# Nanobody replacements against a DUF4279 protein

Target, a DUF4279 domain-containing protein from Actinomycetes: MRTAATFRLHGPPAEVTRRLGVRPSTATDSLWCLTSPPSDSELAVHLTRLLDVLEPHRAALWELAEAGHPADWFCLVASHATEHAVELDRRLLGRLLTLPGELLLDVCGDERD

Starting nanobody, numbered sequentially along the chain: QVQLQESGGGLVQAGGSLRLSCAASGSTFTDIRMGWYRQAPGKQRELVAVIYDGFTSLADSVKGRFTISRDNAKNTVYLQMDSLRPEDTAVYYCNALYGDGTIKKYWGQGTQVTVSS

Here is the predicted structure of the unmutated complex.
Amino acid sequence: MRTAATFRLHGPPAEVTRRLGVRPSTATDSLWCLTSPPSDSELAVHLTRLLDVLEPHRAALWELAEAGHPADWFCLVASHATEHAVELDRRLLGRLLTLPGELLLDVCGDERD
Amino acid sequence: QVQLQESGGGLVQAGGSLRLSCAASGSTFTDIRMGWYRQAPGKQRELVAVIYDGFTSLADSVKGRFTISRDNAKNTVYLQMDSLRPEDTAVYYCNALYGDGTIKKYWGQGTQVTVSS
């Protein structure tokens, strides 16, 4: 099972970078992205890495979100099996709740007949 | 709404190559996770490859032979298939997932790939 997570802020990336003080890992014309690179690790490892970077910027993140720059935590779980298990404990969920953005889980796998 | 159109399928000899394309069109093209599935007759549909931003994952059965890539300017994903085997014979489906507070899934109509011995 391979996992990745990306924190995404919708808005002009140069403006987001300036206001947040954090350079994105990638960007489009309208999206600022900070990605924890794909691995065989559990999803929680990726989310913890992103939280470590982003938590010091909590106030700026909320200012951006309230100013109309929606955020989300896009999580990819790629498993080439028909069944998957993903564990996120209460401590991690508590940390996520202190920052803006919905948790979006994209779980990819083989389809059952 | 996002619409997906696959192309590039066909008949090829074993050991040959094909490149599949999936063009996404509609009102929202940024931030789309793209993927390829395949279904052989009498088999379940299996995940072949996925790409989102810098993240890719390929099925073990195609690693080293297939490559997934994306041209964001054209909103198109490619599946380069090299060293094709008869076991790769299937209908290949493009899949897209869009998330902006909610998740929406889109499927293409499929393109047939047939690998002859």

All structures and outcomes here are computed predictions, with nothing measured at the bench.

## Trial 1

The pair p.Arg33Pro + p.Ser57Asp greatly underperforms the parent sequence in silico and is dropped. Binder Arg33, in CDR1, lies against target Phe74 and forms a salt bridge with target Asp106. Proline cannot supply that charge, but the variant has no reliable predicted pose, and the CDR2 aspartate may also contribute.

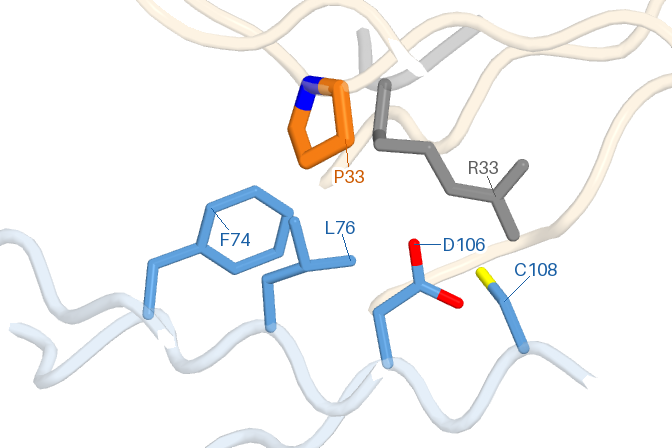
p.Arg33Pro (old side chain gray, new orange) with target Phe74, Leu76, Asp106 and Cys108 (blue). Dashes in these pictures mark polar contacts in a single prediction; only those that persist from model to model count as bonds in the text.

## Trial 2

With p.Arg33Asn + p.Asp100His, the design matches the parent sequence in silico and is not kept. Binder Asn33 still touches target Phe74 but loses the salt bridge. New hydrogen bonds, from CDR3 His100 to target His10 and CDR2 Tyr52 to target Thr6, may compensate.

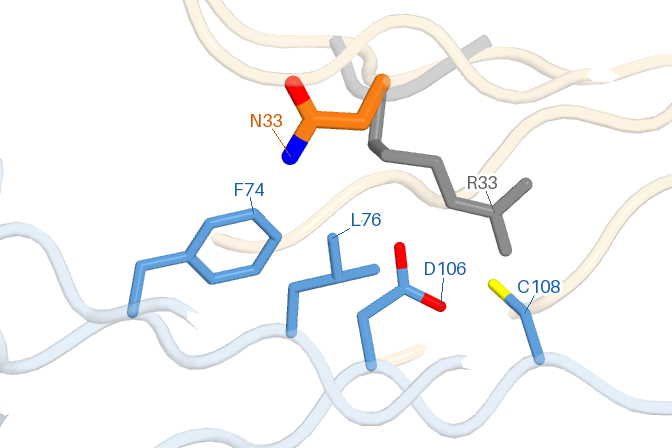
p.Arg33Asn beside target Phe74 and Asp106.

## Trial 3

In silico, p.Thr30Asn + p.Thr102Arg outperforms the parent sequence and replaces it. In CDR1, Thr30 only grazes target Ser30, whereas Asn30 rests against target Thr28. CDR3 Arg102 just reaches target Leu104, where threonine has no lasting contact. Longer reach may help at either position.

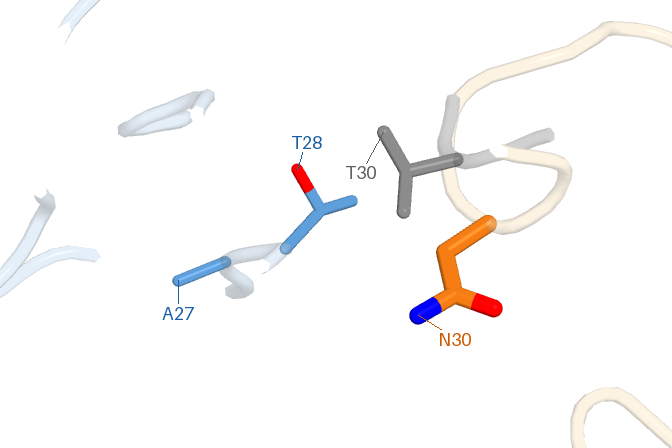
p.Thr30Asn near target Ala27 and Thr28, with the old binder superimposed on the new pose.

## Trial 4

The combination p.Ser57Ile + p.Gly99Ala outperforms the parent sequence in silico and is carried forward. CDR2 Ile57 turns serine's glancing contacts into packing against target Arg2 and Pro38. CDR3 Ala99 keeps the backbone hydrogen bond to target Arg8 and gains contact with target Phe74. Both add nonpolar surface, a plausible benefit that cannot be assigned to either alone.

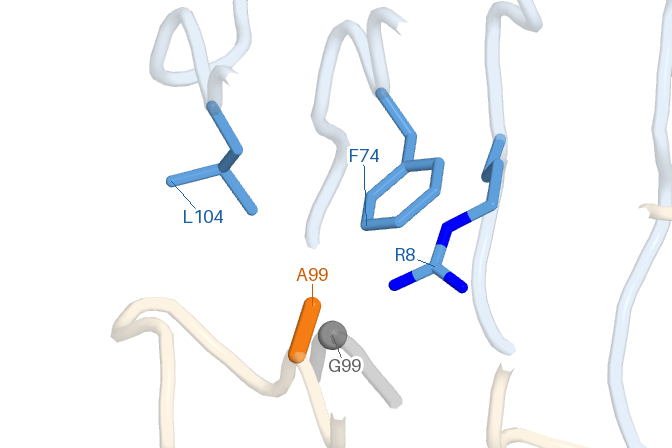
p.Gly99Ala with target Arg8, Phe74 and Leu104.

## Trial 5

Introducing p.Tyr52Ile + p.Ala59Ser gives a design that underperforms in silico, so the parent sequence stays. Binder Tyr52 contacts target Ala4, Phe74 and Leu76 and hydrogen-bonds to target Thr6 and the Phe74 backbone. Isoleucine retains only the Phe74 packing, suggesting that a branched side chain fits these strands less well than a flat ring. Binder position 59 skims target His80 either way.

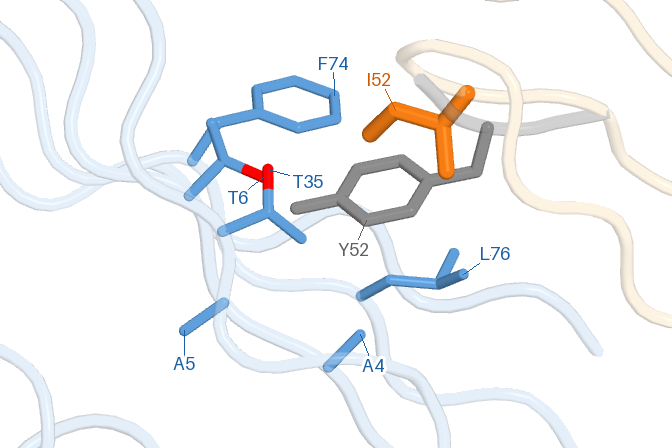
p.Tyr52Ile among target Ala4, Thr6, Phe74 and Leu76.

## Trial 6

The replacement p.Lys105Arg performs about as well as the parent sequence in silico and is set aside. It preserves the positive charge in CDR3, and neither side chain touches the target consistently.

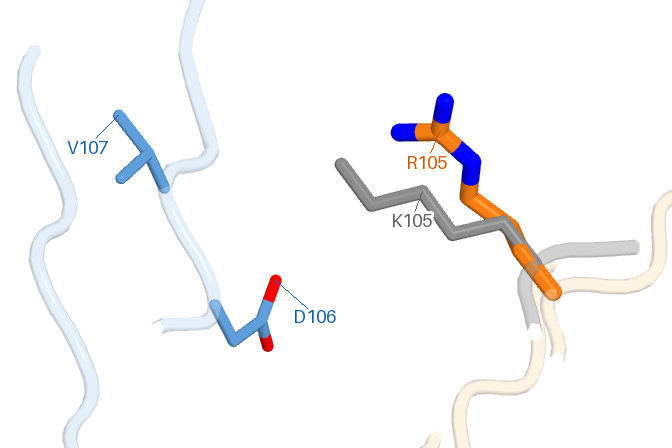
p.Lys105Arg near target Asp106 and Val107.

## Trial 7

On its own, p.Leu97Ala outperforms in silico and joins the parent sequence. CDR3 Leu97 presses against target Phe74 and Asp106, which alanine hardly reaches. However, binder Ile103 now contacts both, and binder Lys105 gains a salt bridge to target Asp106. The smaller side chain may leave room for the rest of the loop to settle.

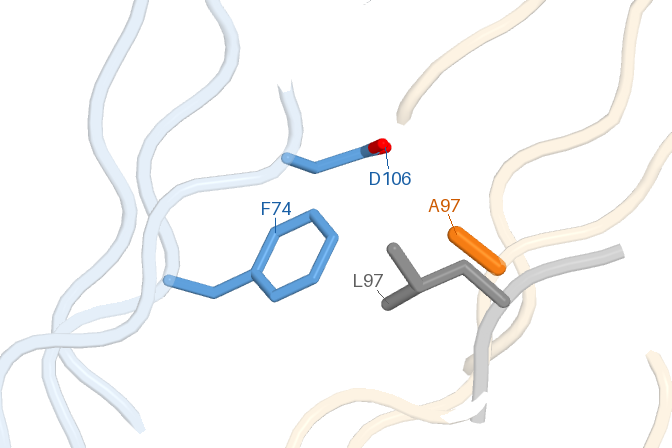
p.Leu97Ala facing target Phe74 and Asp106.

## Trial 8

With p.Arg33Lys, performance in silico is essentially unchanged, and the parent sequence keeps arginine. Lysine preserves the salt bridge to target Asp106 but gives up target Phe74. Binder Ile32 picks up contacts with target Thr6 and Phe74, perhaps offsetting that loss.

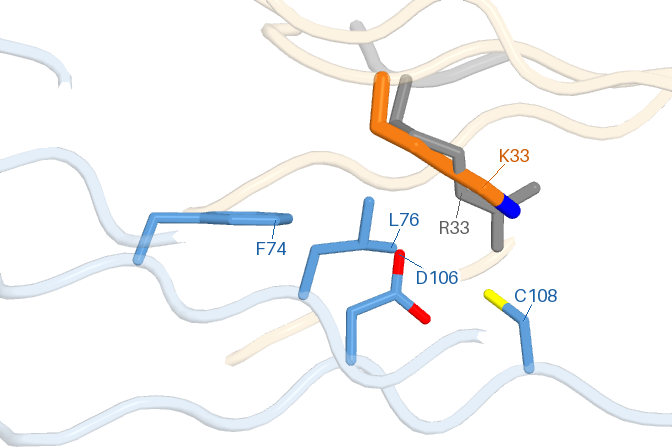
p.Arg33Lys beside target Phe74 and Asp106.

## Trial 9

The variant p.Tyr52Leu + p.Leu58Tyr underperforms the parent sequence in silico and is discarded. Binder Leu52 holds on to target Phe74 but loses tyrosine's hydrogen bonds and its contacts with target Ala4 and Leu76. CDR2 Tyr58 adds only a faint touch on target His80. The missing ring at position 52 is again the likelier cause.

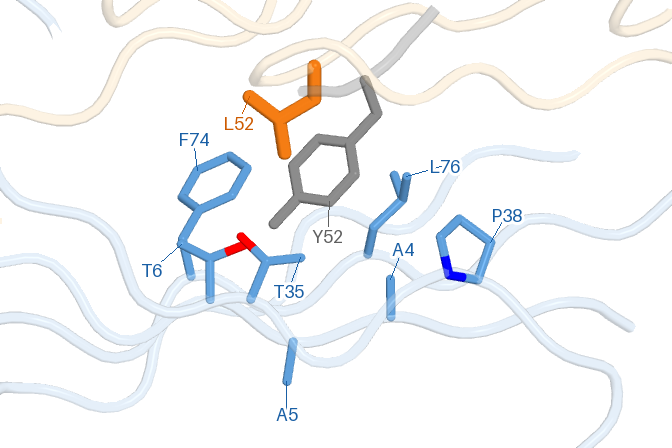
p.Tyr52Leu among target Ala4, Thr6, Phe74 and Leu76.

## Trial 10

In silico, p.Arg33Ile + p.Gly101Met underperforms the parent sequence, which is retained. Binder Ile33 touches target Phe74, Leu76 and Asp106, but the salt bridge is gone. Placing hydrocarbon against a carboxylate may cost more than the added packing returns. CDR3 position 101 only brushes target Leu104, before and after.

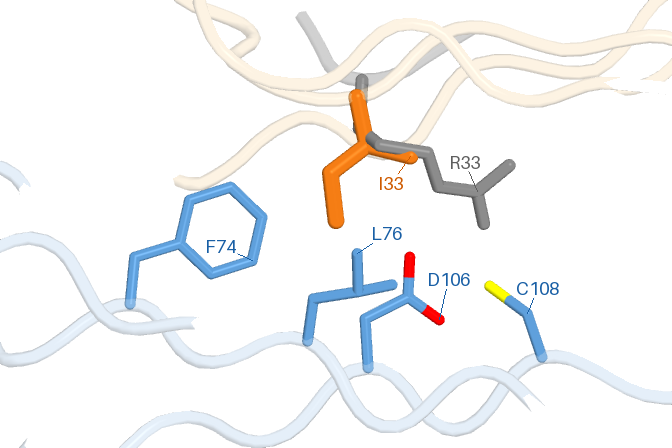
p.Arg33Ile with target Phe74, Leu76 and Asp106.

## Trial 11

The pair p.Ala59Ser + p.Gly101Phe runs level with the parent sequence in silico and is not adopted. Binder positions 59 and 101 keep their marginal contacts with target His80 and Leu104, respectively. Even a large ring finds little to lean on here.

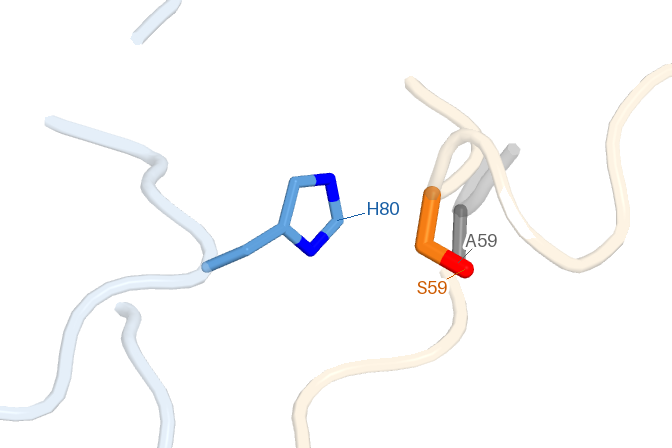
p.Ala59Ser near target His80.

## Trial 12

Alone, p.Ala59Ser makes no clear difference in silico, leaving the parent sequence in place. Serine loses alanine's faint contact with target His80, and its hydroxyl finds no steady partner. This supports isoleucine as the cause of the decline in trial 5.

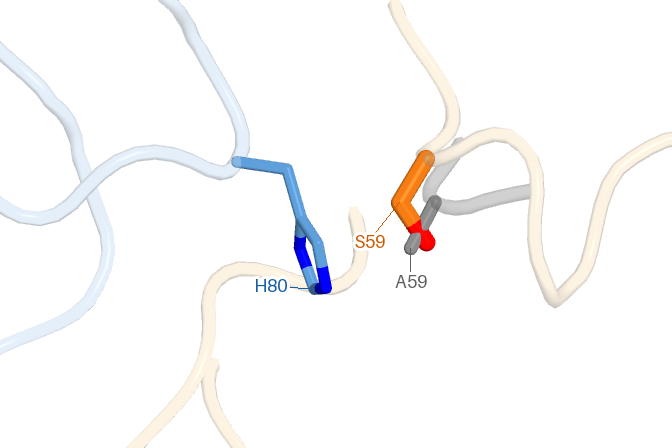
The single replacement p.Ala59Ser with target His80.

## Trial 13

A design carrying p.Asp31Lys is on a par with the parent sequence in silico and is not kept. CDR1 Asp31 lightly touches target Arg8 and Leu31, while lysine hydrogen-bonds to target Thr26 and lies along target Thr28, Leu31 and Cys33. The contacts do not explain the lack of benefit.

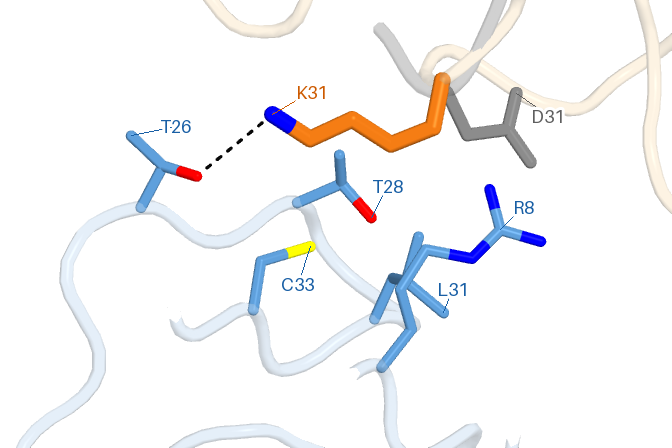
p.Asp31Lys with target Arg8, Thr26, Thr28, Leu31 and Cys33.

## Trial 14

In silico, p.Tyr52Phe roughly equals the parent sequence, which keeps tyrosine. Phenylalanine loses the hydrogen bonds and the contact with target Ala4 but still covers target Phe74 and Leu76. Together with the isoleucine and leucine variants, this suggests that the ring matters more than the hydroxyl.

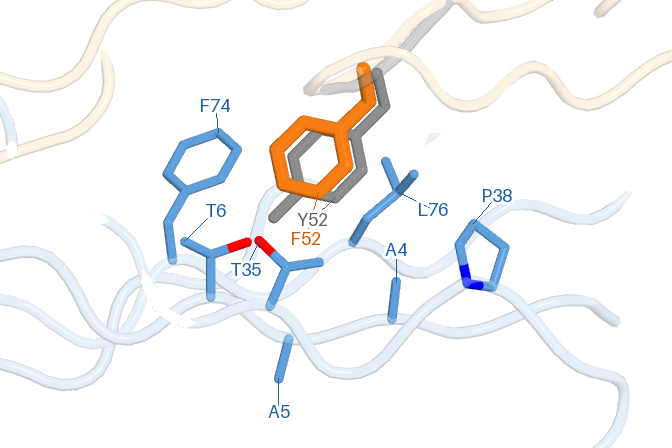
p.Tyr52Phe among target Ala4, Thr6, Phe74 and Leu76.

## Trial 15

The replacement p.Ile32Met outperforms the parent sequence in silico and is carried forward. Neither CDR1 side chain makes lasting contact with the target. Neighboring binder Asp31, however, gains hydrogen bonds to target Thr28 and Ser30 and packing against target Leu31, while binder Tyr52 loses its bond to target Thr6. The benefit may be indirect, through the shape of the loop.

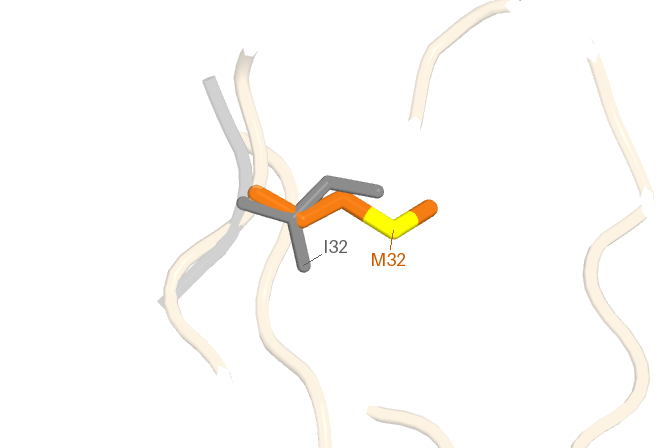
p.Ile32Met, with no target residue near enough to draw.

## Trial 16

With p.Arg33Ala + p.Tyr52Leu, the design underperforms the parent sequence in silico by a wide margin and is dropped. It removes both the charge paired with target Asp106 and the tyrosine that now contacts target Arg8 and Phe74. No dependable pose emerges, so the new contacts are unknown.

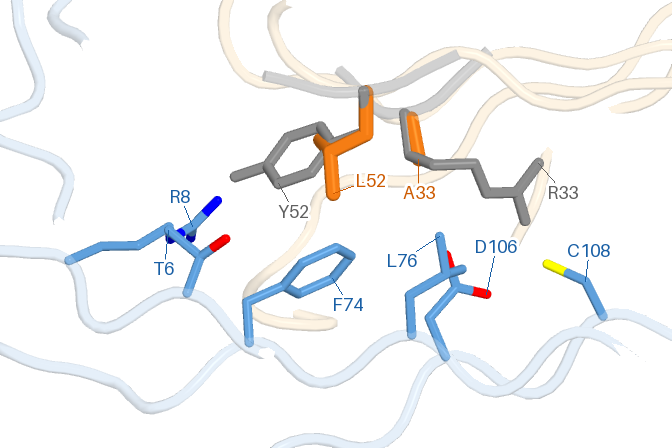
p.Arg33Ala + p.Tyr52Leu overlaid on the earlier pose, near target Arg8, Phe74 and Asp106.

## Trial 17

By itself, p.Arg33Ile greatly underperforms in silico, and the parent sequence stands. The variant cannot be placed reliably on the target. This isolates the importance of binder position 33, where arginine serves both target Phe74 and Asp106. The contacts do not show why the decline is steeper than in trial 10.

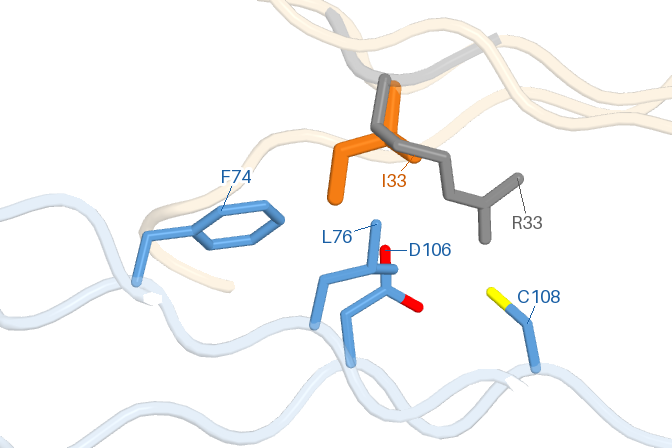
p.Arg33Ile overlaid on the earlier pose, beside target Phe74 and Asp106.

## The resulting design

The best design carries p.Thr30Asn + p.Ile32Met + p.Ser57Ile + p.Leu97Ala + p.Gly99Ala + p.Thr102Arg. It far outperforms the starting nanobody in silico, with a confidently predicted interface.

Its sequence: QVQLQESGGGLVQAGGSLRLSCAASGSTFNDMRMGWYRQAPGKQRELVAVIYDGFTILADSVKGRFTISRDNAKNTVYLQMDSLRPEDTAVYYCNAAYADGRIKKYWGQGTQVTVSS

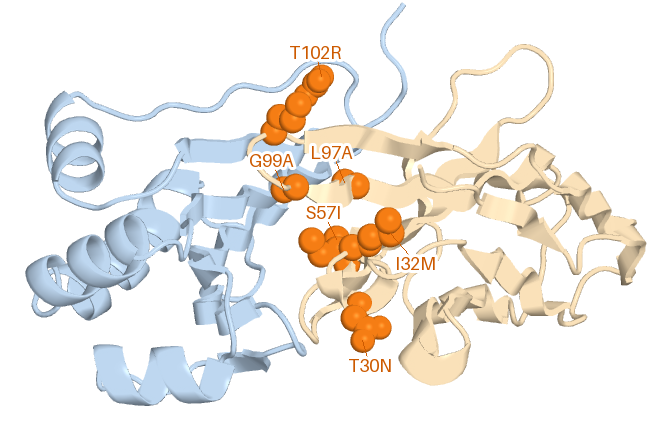
The whole complex, with the target pale blue, the binder pale orange and the replaced side chains as orange spheres.

## What this target wants from a binder

The predictions favor a binder that covers the strand surface around target Phe74 and Leu76 while giving target Asp106 a polar partner. At binder position 33, they favor arginine or lysine. Asparagine is tolerated alongside His100, whereas every variant with proline, alanine or isoleucine there underperforms. At binder position 52, they favor tyrosine or phenylalanine over isoleucine or leucine, although the latter two appear only in paired replacements.

In CDR3, the preferred arrangement has a small Ala97, with Ile103 against target Phe74 and Lys105 paired with target Asp106. Binder Ile57 with Ala99, and Asn30 with Arg102, are favored as pairs, while Met32 appears to help Asp31 reach target Thr28 and Ser30. Binder Arg45, Leu47, Val50, Asp53 and Phe55 also line the modelled interface but remain untested. Extra bulk at binder position 101 and extra contacts from Lys31 bring no predicted gain.